# Reading mutations in a minibinder against a DUF3052 protein

The target is a DUF3052 family protein from Candidatus Marinimicrobia, possibly just one domain of it.

Target sequence: MSEFTDKLGIKPGQTVAVIDSDNELFRKLSLEAPQDVMLQKRILGSKVDMILVRLWEPTNYRHLFQRLQNAIKNDGSIWAVIPKKPIALAKGIGVFRDELVEEVLKTDLVDNKILTITEEEYGIRFVIRRDQRK

The starting design is a helical minibinder of 88 residues: MTESREERLRRFREEFGSEGGDDLSLYAEYLIRQLRLAGASPEEAGRILEEIIARMREAYRRGASLDEAEELFNRLMREALERIRARQ

Computed backbone of the complex, before any changes:
Amino acid sequence: MSEFTDKLGIKPGQTVAVIDSDNELFRKLSLEAPQDVMLQKRILGSKVDMILVRLWEPTNYRHLFQRLQNAIKNDGSIWAVIPKKPIALAKGIGVFRDELVEEVLKTDLVDNKILTITEEEYGIRFVIRRDQRK
Amino acid sequence: MTESREERLRRFREEFGSEGGDDLSLYAEYLIRQLRLAGASPEEAGRILEEIIARMREAYRRGASLDEAEELFNRLMREALERIRARQ
């Protein structure tokens, strides 16, 4: 198991959905995921253990994360993968941590971890608040 | 002789369209890796992949959506991995 997948909390037996239009995150995870992990590109009918969602364009974050929280298991997680601030500013990408987190906190989710993903982007982990896991 | 990633992608795009083919190429690479980690030989992993491709071909002929195709691939992949593990 790679240090990267371990820090994300990816474990054998899990199903992980990777929402990334250019598939580079899927490919990286494909090379590094431990045995017995199922990777998928789409939110399907069954709840998953983890979602990674790459956000490099602004969107309605509250609406998106309401949908994503309904697609994870109660003890599951959602990683928002966004550009690092200097990269966002240099490329004119209107996705910033404070606005994202503020909007996601209006759902049942709470942020609890940050992790560097690449030189240009990092992840923020969200989980369902303990009193909402039912 | 093993098919390169680029050759496989071209073949899948031709047969399944650009989106379906791109998806299947991605899934196939991951399937092969997971089968090899579970103990399958290269020959066995390739045979399993071709069996799954045949099932995907039939599903697309019947009009499967990209969601339905991914659901099917995931199910077949789980079944294949379980089969490899059961012999150990």

The target's site runs from a helix (Phe26 to Glu32), through a loop (Ala33 to Val37) and a strand (Met38 to Gln40), into a loop carrying Lys41, Arg42 and Leu44. The binder faces it mainly with helices 2 and 4.

All structures and binding outcomes here are computed, with no affinity measurements behind them. Each candidate is made from, and compared with, the best design so far, called the template. Mutations are always in the binder.

## p.Met77Phe + p.Arg78Ile

In helix 4, Met77 and Arg78 both lie against target Met38, and Arg78 hydrogen-bonds to target Thr15. How does a more hydrophobic pair fare?

Prediction: Computed binding falls sharply, and no reliable pose emerges. Isoleucine cannot supply the hydrogen bond, and rigid phenylalanine may fit less easily than methionine.

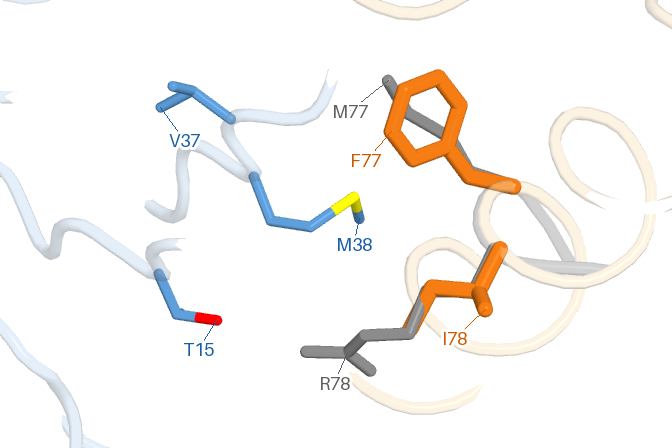
p.Met77Phe + p.Arg78Ile overlaid on the template's pose near target Thr15 and Met38, with old side chains gray, new ones orange and target residues blue. These views use one predicted model apiece and draw its polar contacts as dashes; the text follows the consensus of the predictions, so the two can differ.

## p.Arg33Pro + p.Ala38Val

In helix 2, Arg33 touches target Leu31 and hydrogen-bonds to the backbone of target Ser30, Leu31 and Ala33. Ala38 grazes target Gln35. What do proline and valine do here?

Prediction: They are predicted to destabilize the complex greatly, leaving its arrangement uncertain. Proline cannot donate those bonds and probably distorts the helix.

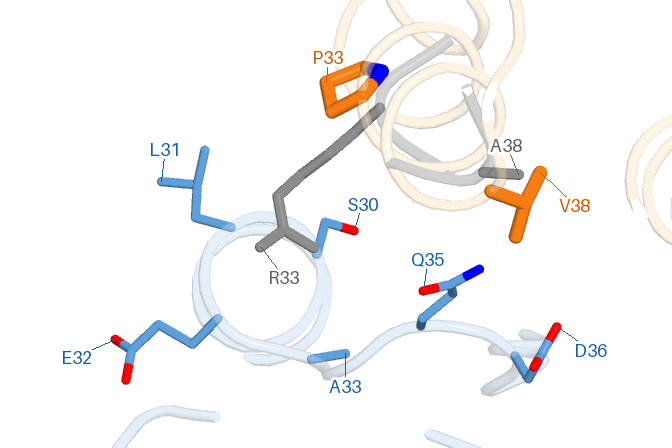
p.Arg33Pro + p.Ala38Val overlaid on the template's pose beside target Ser30, Leu31, Ala33 and Gln35.

## p.Asp23Ile + p.Gln34Met + p.Leu37Asp + p.Ala38Thr

Along helix 2, Asp23 forms salt bridges with target Lys41 and Arg42, and Gln34 bonds to the backbone of target Pro34 and Asp36. Leu37 and, faintly, Ala38 touch target Gln35. Does rearranging the polarity help?

Prediction: The candidate is far inferior by the score, with no dependable docking. Losing an acid and an amide that both have partners is a plausible cause.

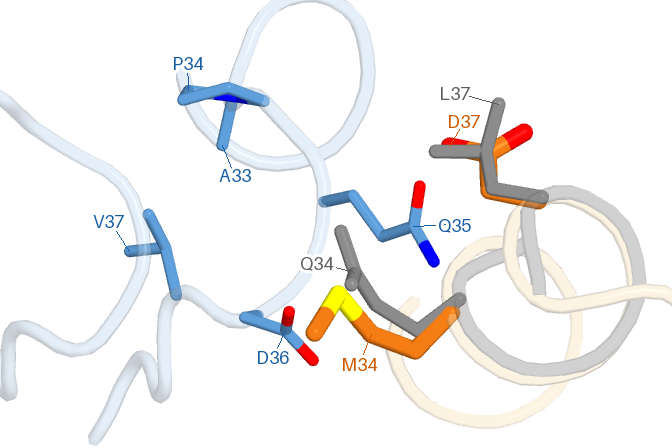
p.Gln34Met + p.Leu37Asp overlaid on the template's pose along target Pro34, Gln35 and Asp36.

## p.Arg5Phe + p.Leu26His + p.Glu70Phe + p.Glu71Asp

Arg5, in helix 1, sits near the like-charged target Arg27. Leu26, in helix 2, nestles among target Asn23, Phe26, Arg27 and Lys41. In helix 4, Glu70 pairs with target Arg42 and bonds to the backbone of Lys41 and Arg42, while Glu71 touches target Leu44. What is the net effect?

Prediction: Computed binding drops steeply, and the binder cannot be placed with confidence. Any relief of repulsion is probably outweighed by disrupted packing and lost polar bonds.

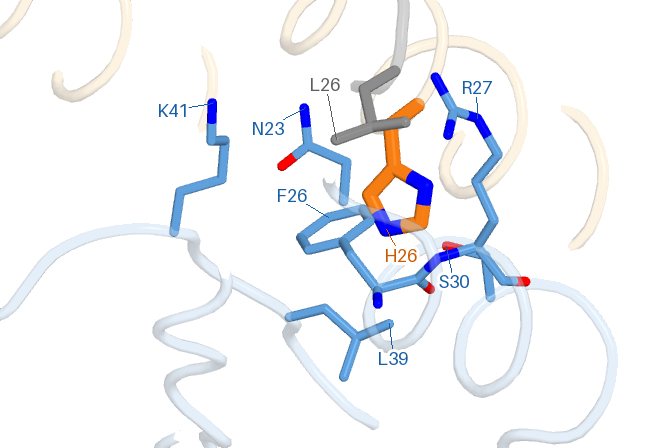
p.Leu26His overlaid on the template's pose among target Asn23, Phe26, Arg27 and Lys41.

## p.Leu37Trp + p.Glu70Val

Leu37 rests on target Gln35. Besides its polar bonds, Glu70 lies against target Gln40, Lys41 and Leu44. Can hydrophobic side chains serve at both positions?

Prediction: The pair is predicted to destabilize the complex severely, and no trustworthy pose results. Valine cannot reproduce glutamate's bonds, and tryptophan may crowd the loop.

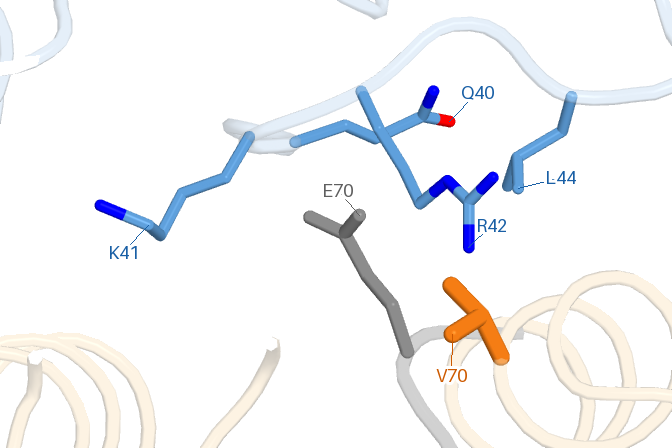
p.Glu70Val beside target Gln40, Lys41, Arg42 and Leu44.

## p.Glu70Asp + p.Glu71Pro

Glu70 engages target Lys41 and Arg42, and Glu71 meets target Leu44. What happens with a shorter acid followed by proline?

Prediction: By the score, this is much inferior, and its docking is unresolved. Aspartate may fall short of its partners, but proline could equally be damaging helix 4.

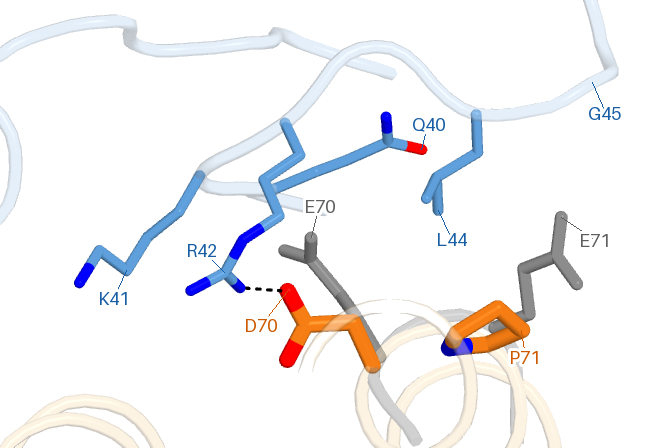
p.Glu70Asp + p.Glu71Pro facing target Lys41, Arg42 and Leu44.

## p.Tyr30Phe + p.Glu71Ile

Tyr30, in helix 2, covers target Ser30, Ala33, Val37 and Leu39 and hydrogen-bonds to the Val37 backbone. Glu71 touches target Leu44. What follows from removing a hydroxyl and a charge?

Prediction: Computed binding goes up, and this candidate becomes the template. Phe30 contacts target Ser30, Met38 and Leu39, while Ile71 meets Leu44. Binder Asn74 loses its hydrogen bond to target Gln40, and Asp23 its packing against target Lys41. Isoleucine plausibly suits the nonpolar Leu44 better, though neither mutation is tested alone.

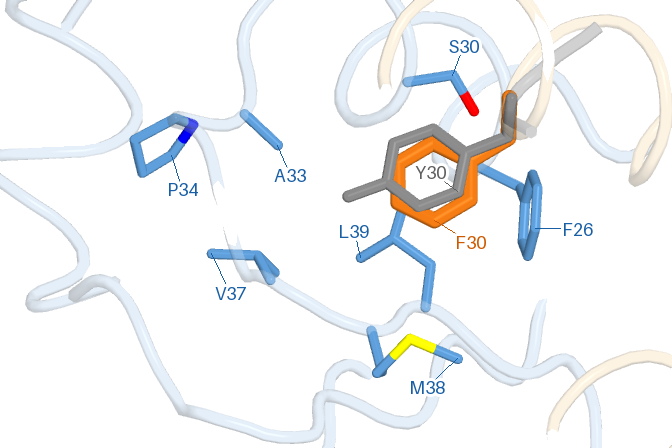
p.Tyr30Phe among target Ser30, Val37, Met38 and Leu39.

## p.Phe30Gly + p.Ala38Gly + p.Glu70Ala + p.Ile71Val

Phe30 lies against the target's helix and strand, Ala38 skims target Gln35, Glu70 grips target Lys41 and Arg42, and Ile71 touches target Leu44. How do smaller residues perform?

Prediction: Computed binding goes down a long way. Gly30 only brushes target Ser30, Gly38 still skims Gln35, and Ala70 and Val71 reach only Leu44. Binder Tyr27 and Leu66 lose their hold on target Arg42. A few packing contacts appear elsewhere, apparently too little to compensate.

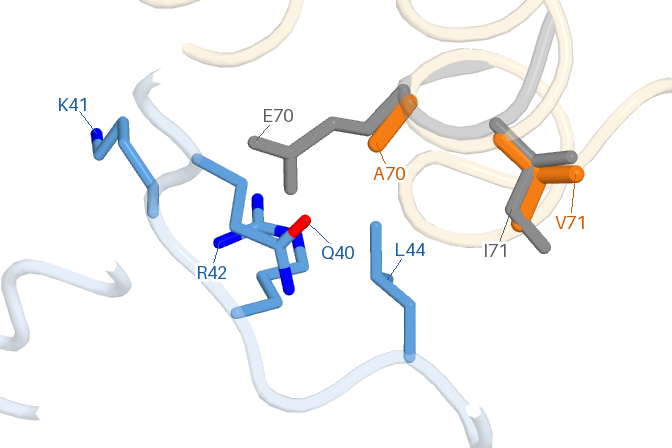
p.Glu70Ala + p.Ile71Val near target Lys41, Arg42 and Leu44.

## p.Tyr27Asn + p.Arg33His + p.Leu66Phe + p.Glu70Arg

Tyr27, in helix 2, leans on target Lys41 and hydrogen-bonds to target Arg42, which Leu66 and Glu70 also contact from helix 4. Arg33 bonds to the backbone around target Leu31. How does this combination compare?

Prediction: It is far inferior by the score and lacks a credible pose. Arginine at binder position 70 likely turns attraction to target Arg42 into repulsion, although the other mutations may contribute.

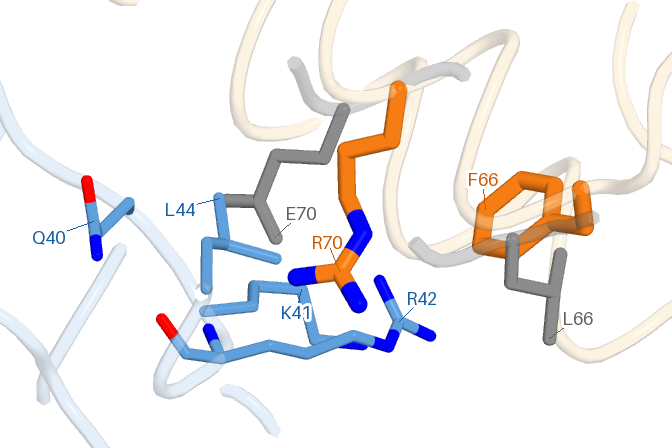
p.Leu66Phe + p.Glu70Arg overlaid on the template's pose beside target Lys41, Arg42 and Leu44.

## p.Leu37Gln + p.Leu66Gln

Leu37 lies against target Gln35, and Leu66 against target Arg42. Do these polar partners prefer glutamine?

Prediction: A large destabilization is predicted, with no settled pose. Even polar side chains have nonpolar stems, which leucine may cover better.

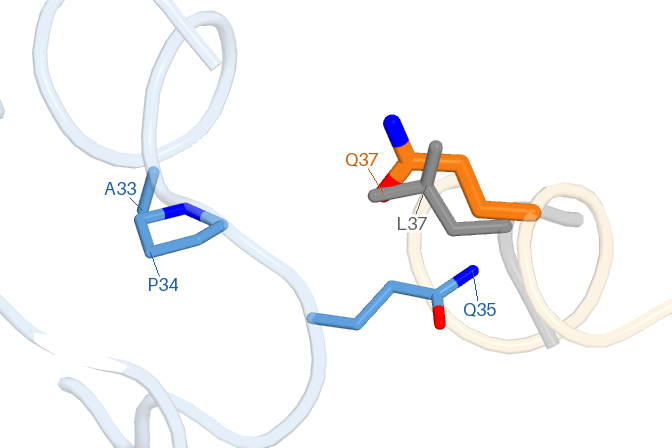
p.Leu37Gln beside target Pro34 and Gln35.

## p.Phe30Gln + p.Met77Phe

Phe30 touches target Ser30, Met38 and Leu39, and Met77 also touches target Met38. What if one position loses a ring and the other gains one?

Prediction: Computed binding plunges, and the placement is unreliable. Phe77 recurs from an earlier poor candidate, making it suspect, but glutamine may also fit badly at binder position 30.

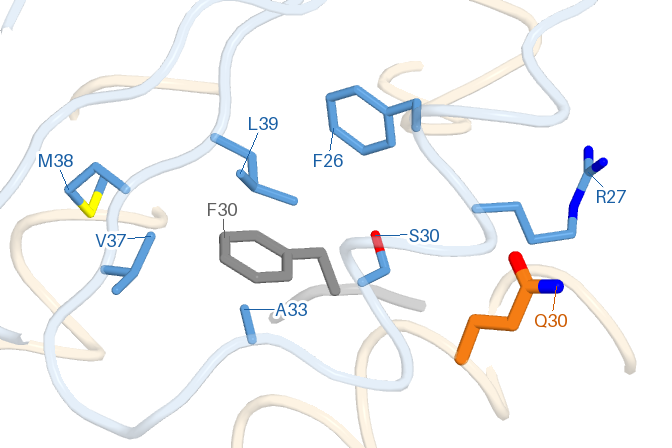
p.Phe30Gln overlaid on the template's pose near target Ser30, Met38 and Leu39.

## p.Asp23Gln + p.Leu66Phe + p.Asp67Ser + p.Met77Lys

Asp23 pairs with target Lys41 and Arg42. In helix 4, Asp67 pairs with target Arg42 too, Leu66 leans on it, and Met77 meets target Met38. How does a more positive surface fare?

Prediction: The complex is predicted to be much less stable, with no convincing pose. Removing two acids from a basic patch probably costs attraction, and lysine seems ill-suited to target Met38.

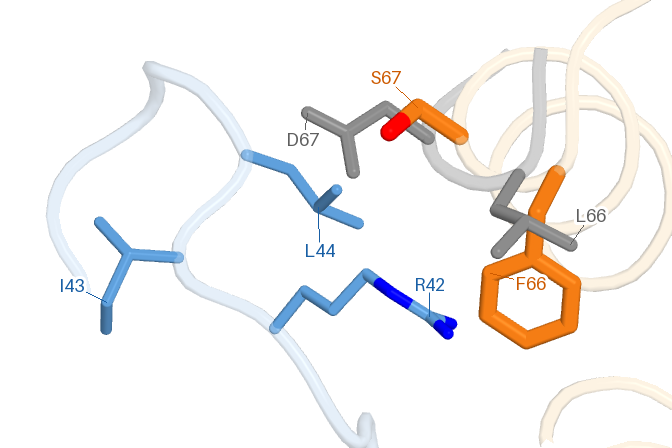
p.Leu66Phe + p.Asp67Ser overlaid on the template's pose near target Arg42 and Leu44.

## p.Leu26Val + p.Tyr27Glu + p.Asp67Leu + p.Arg78Tyr

Leu26 sits against target Phe26 and its neighbours, Tyr27 and Asp67 both engage target Arg42, and Arg78 now only grazes target Met38. Does moving an acid between helices pay off?

Prediction: This candidate is greatly inferior by the score, and its binding mode is unclear. Valine and glutamate may be unable to replace the packing of leucine and tyrosine.

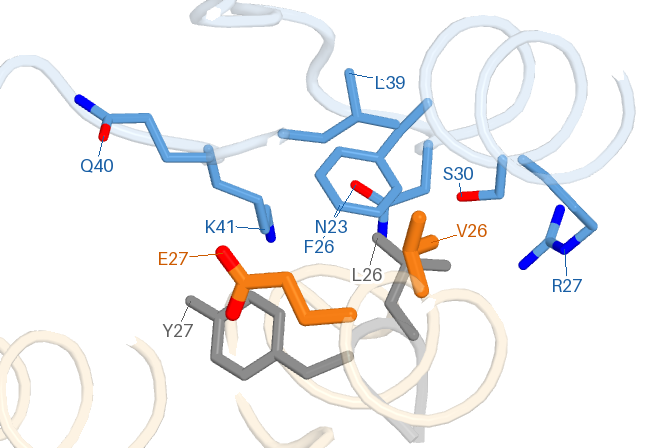
p.Leu26Val + p.Tyr27Glu overlaid on the template's pose near target Phe26, Arg27 and Lys41.

## p.Gln34Glu + p.Ile71Val

Gln34 hydrogen-bonds to the backbone of target Pro34 and Asp36, and Ile71 rests on target Leu44. How much do near-matching shapes matter?

Prediction: Computed binding decreases greatly, without a reliable pose. Glutamate lacks the amide's donor group and brings negative charge toward target Asp36, which may explain it. Valine also offers less surface.

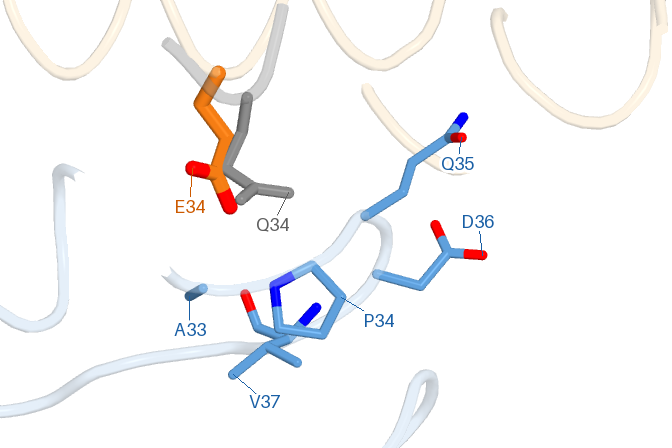
p.Gln34Glu overlaid on the template's pose beside target Pro34, Gln35 and Asp36.

## p.Arg33Lys + p.Arg85His

Arg33 bonds to the backbone at the end of the target's helix. Arg85, in helix 4, forms a salt bridge with target Asp36. Can other basic residues stand in?

Prediction: The swaps are predicted to destabilize the complex heavily, leaving the pose in doubt. Lysine may not span the same backbone oxygens, and histidine is shorter and mostly uncharged.

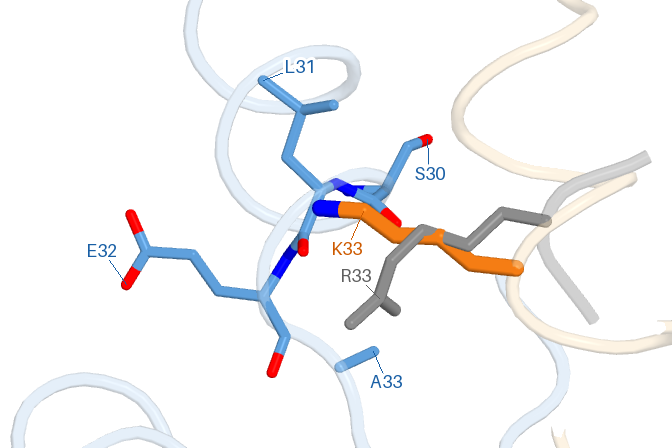
p.Arg33Lys overlaid on the template's pose near target Ser30, Leu31 and Ala33.

## p.Asp22Glu + p.Phe30Asn + p.Leu66Ile + p.Asn74Met

In helix 2, Asp22 has no steady partner, and Phe30 contacts target Ser30, Met38 and Leu39. In helix 4, Leu66 touches target Arg42, and Asn74 touches target Met38. What does this set do?

Prediction: It is predicted to stabilize the complex and becomes the template. Glu22 hydrogen-bonds to target Asn23, Asn30 bonds to the backbone of target Val37 and Leu39, and Ile66 stays against Arg42. Met74 spreads across target Met38, Leu39 and Gln40. Binder Glu19 gains a salt bridge to target Arg42, and Gln34 adds packing on the target loop, while Leu37 loses its contact there. Backbone bonding and broader strand coverage plausibly help, but the credit cannot be divided.

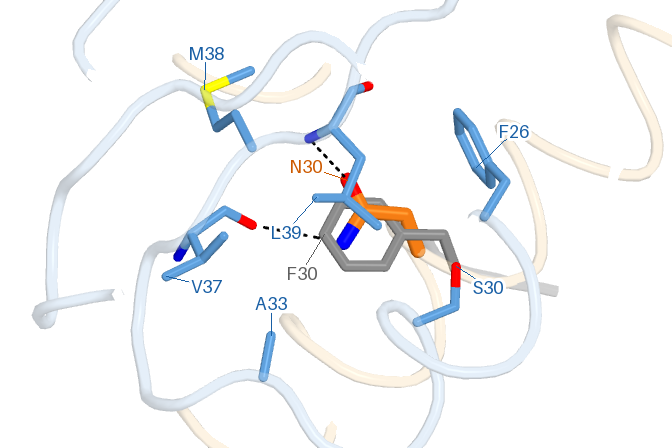
p.Phe30Asn beside target Val37, Met38 and Leu39.

## p.Leu26His + p.Tyr27Phe + p.Gln34Asn + p.Arg78Val

Leu26 sits by target Phe26, and Tyr27 bonds to target Arg42. Gln34 reaches the backbone of target Pro34 and Asp36, and Arg78 lies on target Met38. What comes of these replacements?

Prediction: Computed binding is far lower, and no dependable pose forms. Phenylalanine lacks the bonding hydroxyl, asparagine may be too short, and histidine may disturb the packing.

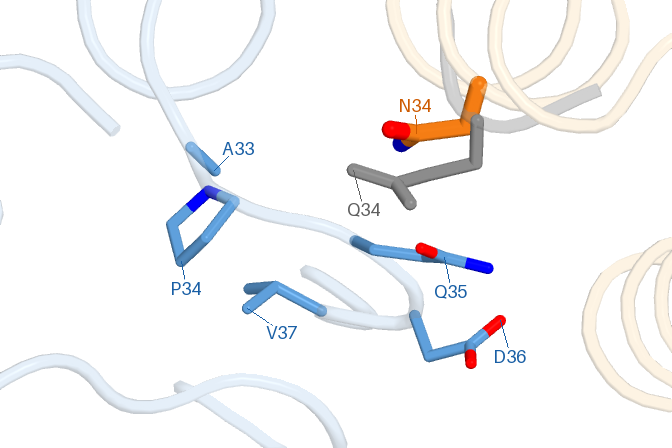
p.Gln34Asn overlaid on the template's pose along target Pro34, Gln35 and Asp36.

## The resulting design

The best design carries p.Asp22Glu + p.Tyr30Asn + p.Leu66Ile + p.Glu71Ile + p.Asn74Met. It is superior to the start by the score, and its interface is modelled with confidence.

Its sequence: MTESREERLRRFREEFGSEGGEDLSLYAENLIRQLRLAGASPEEAGRILEEIIARMREAYRRGASIDEAEILFMRLMREALERIRARQ

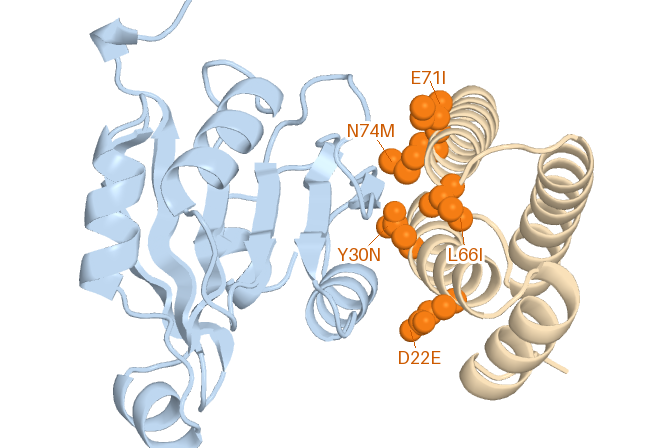
The whole final complex, with the target pale blue, the binder pale orange and side chains that differ from the start as orange spheres.

## What this target wants

The predictions favor acids around target Lys41 and Arg42, especially binder Glu70 and Asp23, supported by Glu19 and Tyr27. Every candidate replacing Glu70 fares much worse, though always with other mutations present.

They also favor side chains that bond to exposed target backbone: binder Arg33 at the helix end, Gln34 along the loop and Asn30 at the strand. Position 30 also accommodates an aromatic ring, whereas candidates with glycine or glutamine there do poorly. Binder Arg85 supplies a countercharge to target Asp36.

For packing, the predictions favor aliphatic side chains and methionine: binder Leu26 by target Phe26, Ile66 on Arg42, Ile71 on Leu44, and Met74 and Met77 over Met38.

The patterns to avoid, all inferred from combined mutations, are proline within the contacting helices, fewer acids facing the basic loop, phenylalanine at binder positions 66 or 77, and seemingly conservative swaps that shorten a bonding side chain or remove its hydrogen-bond donor.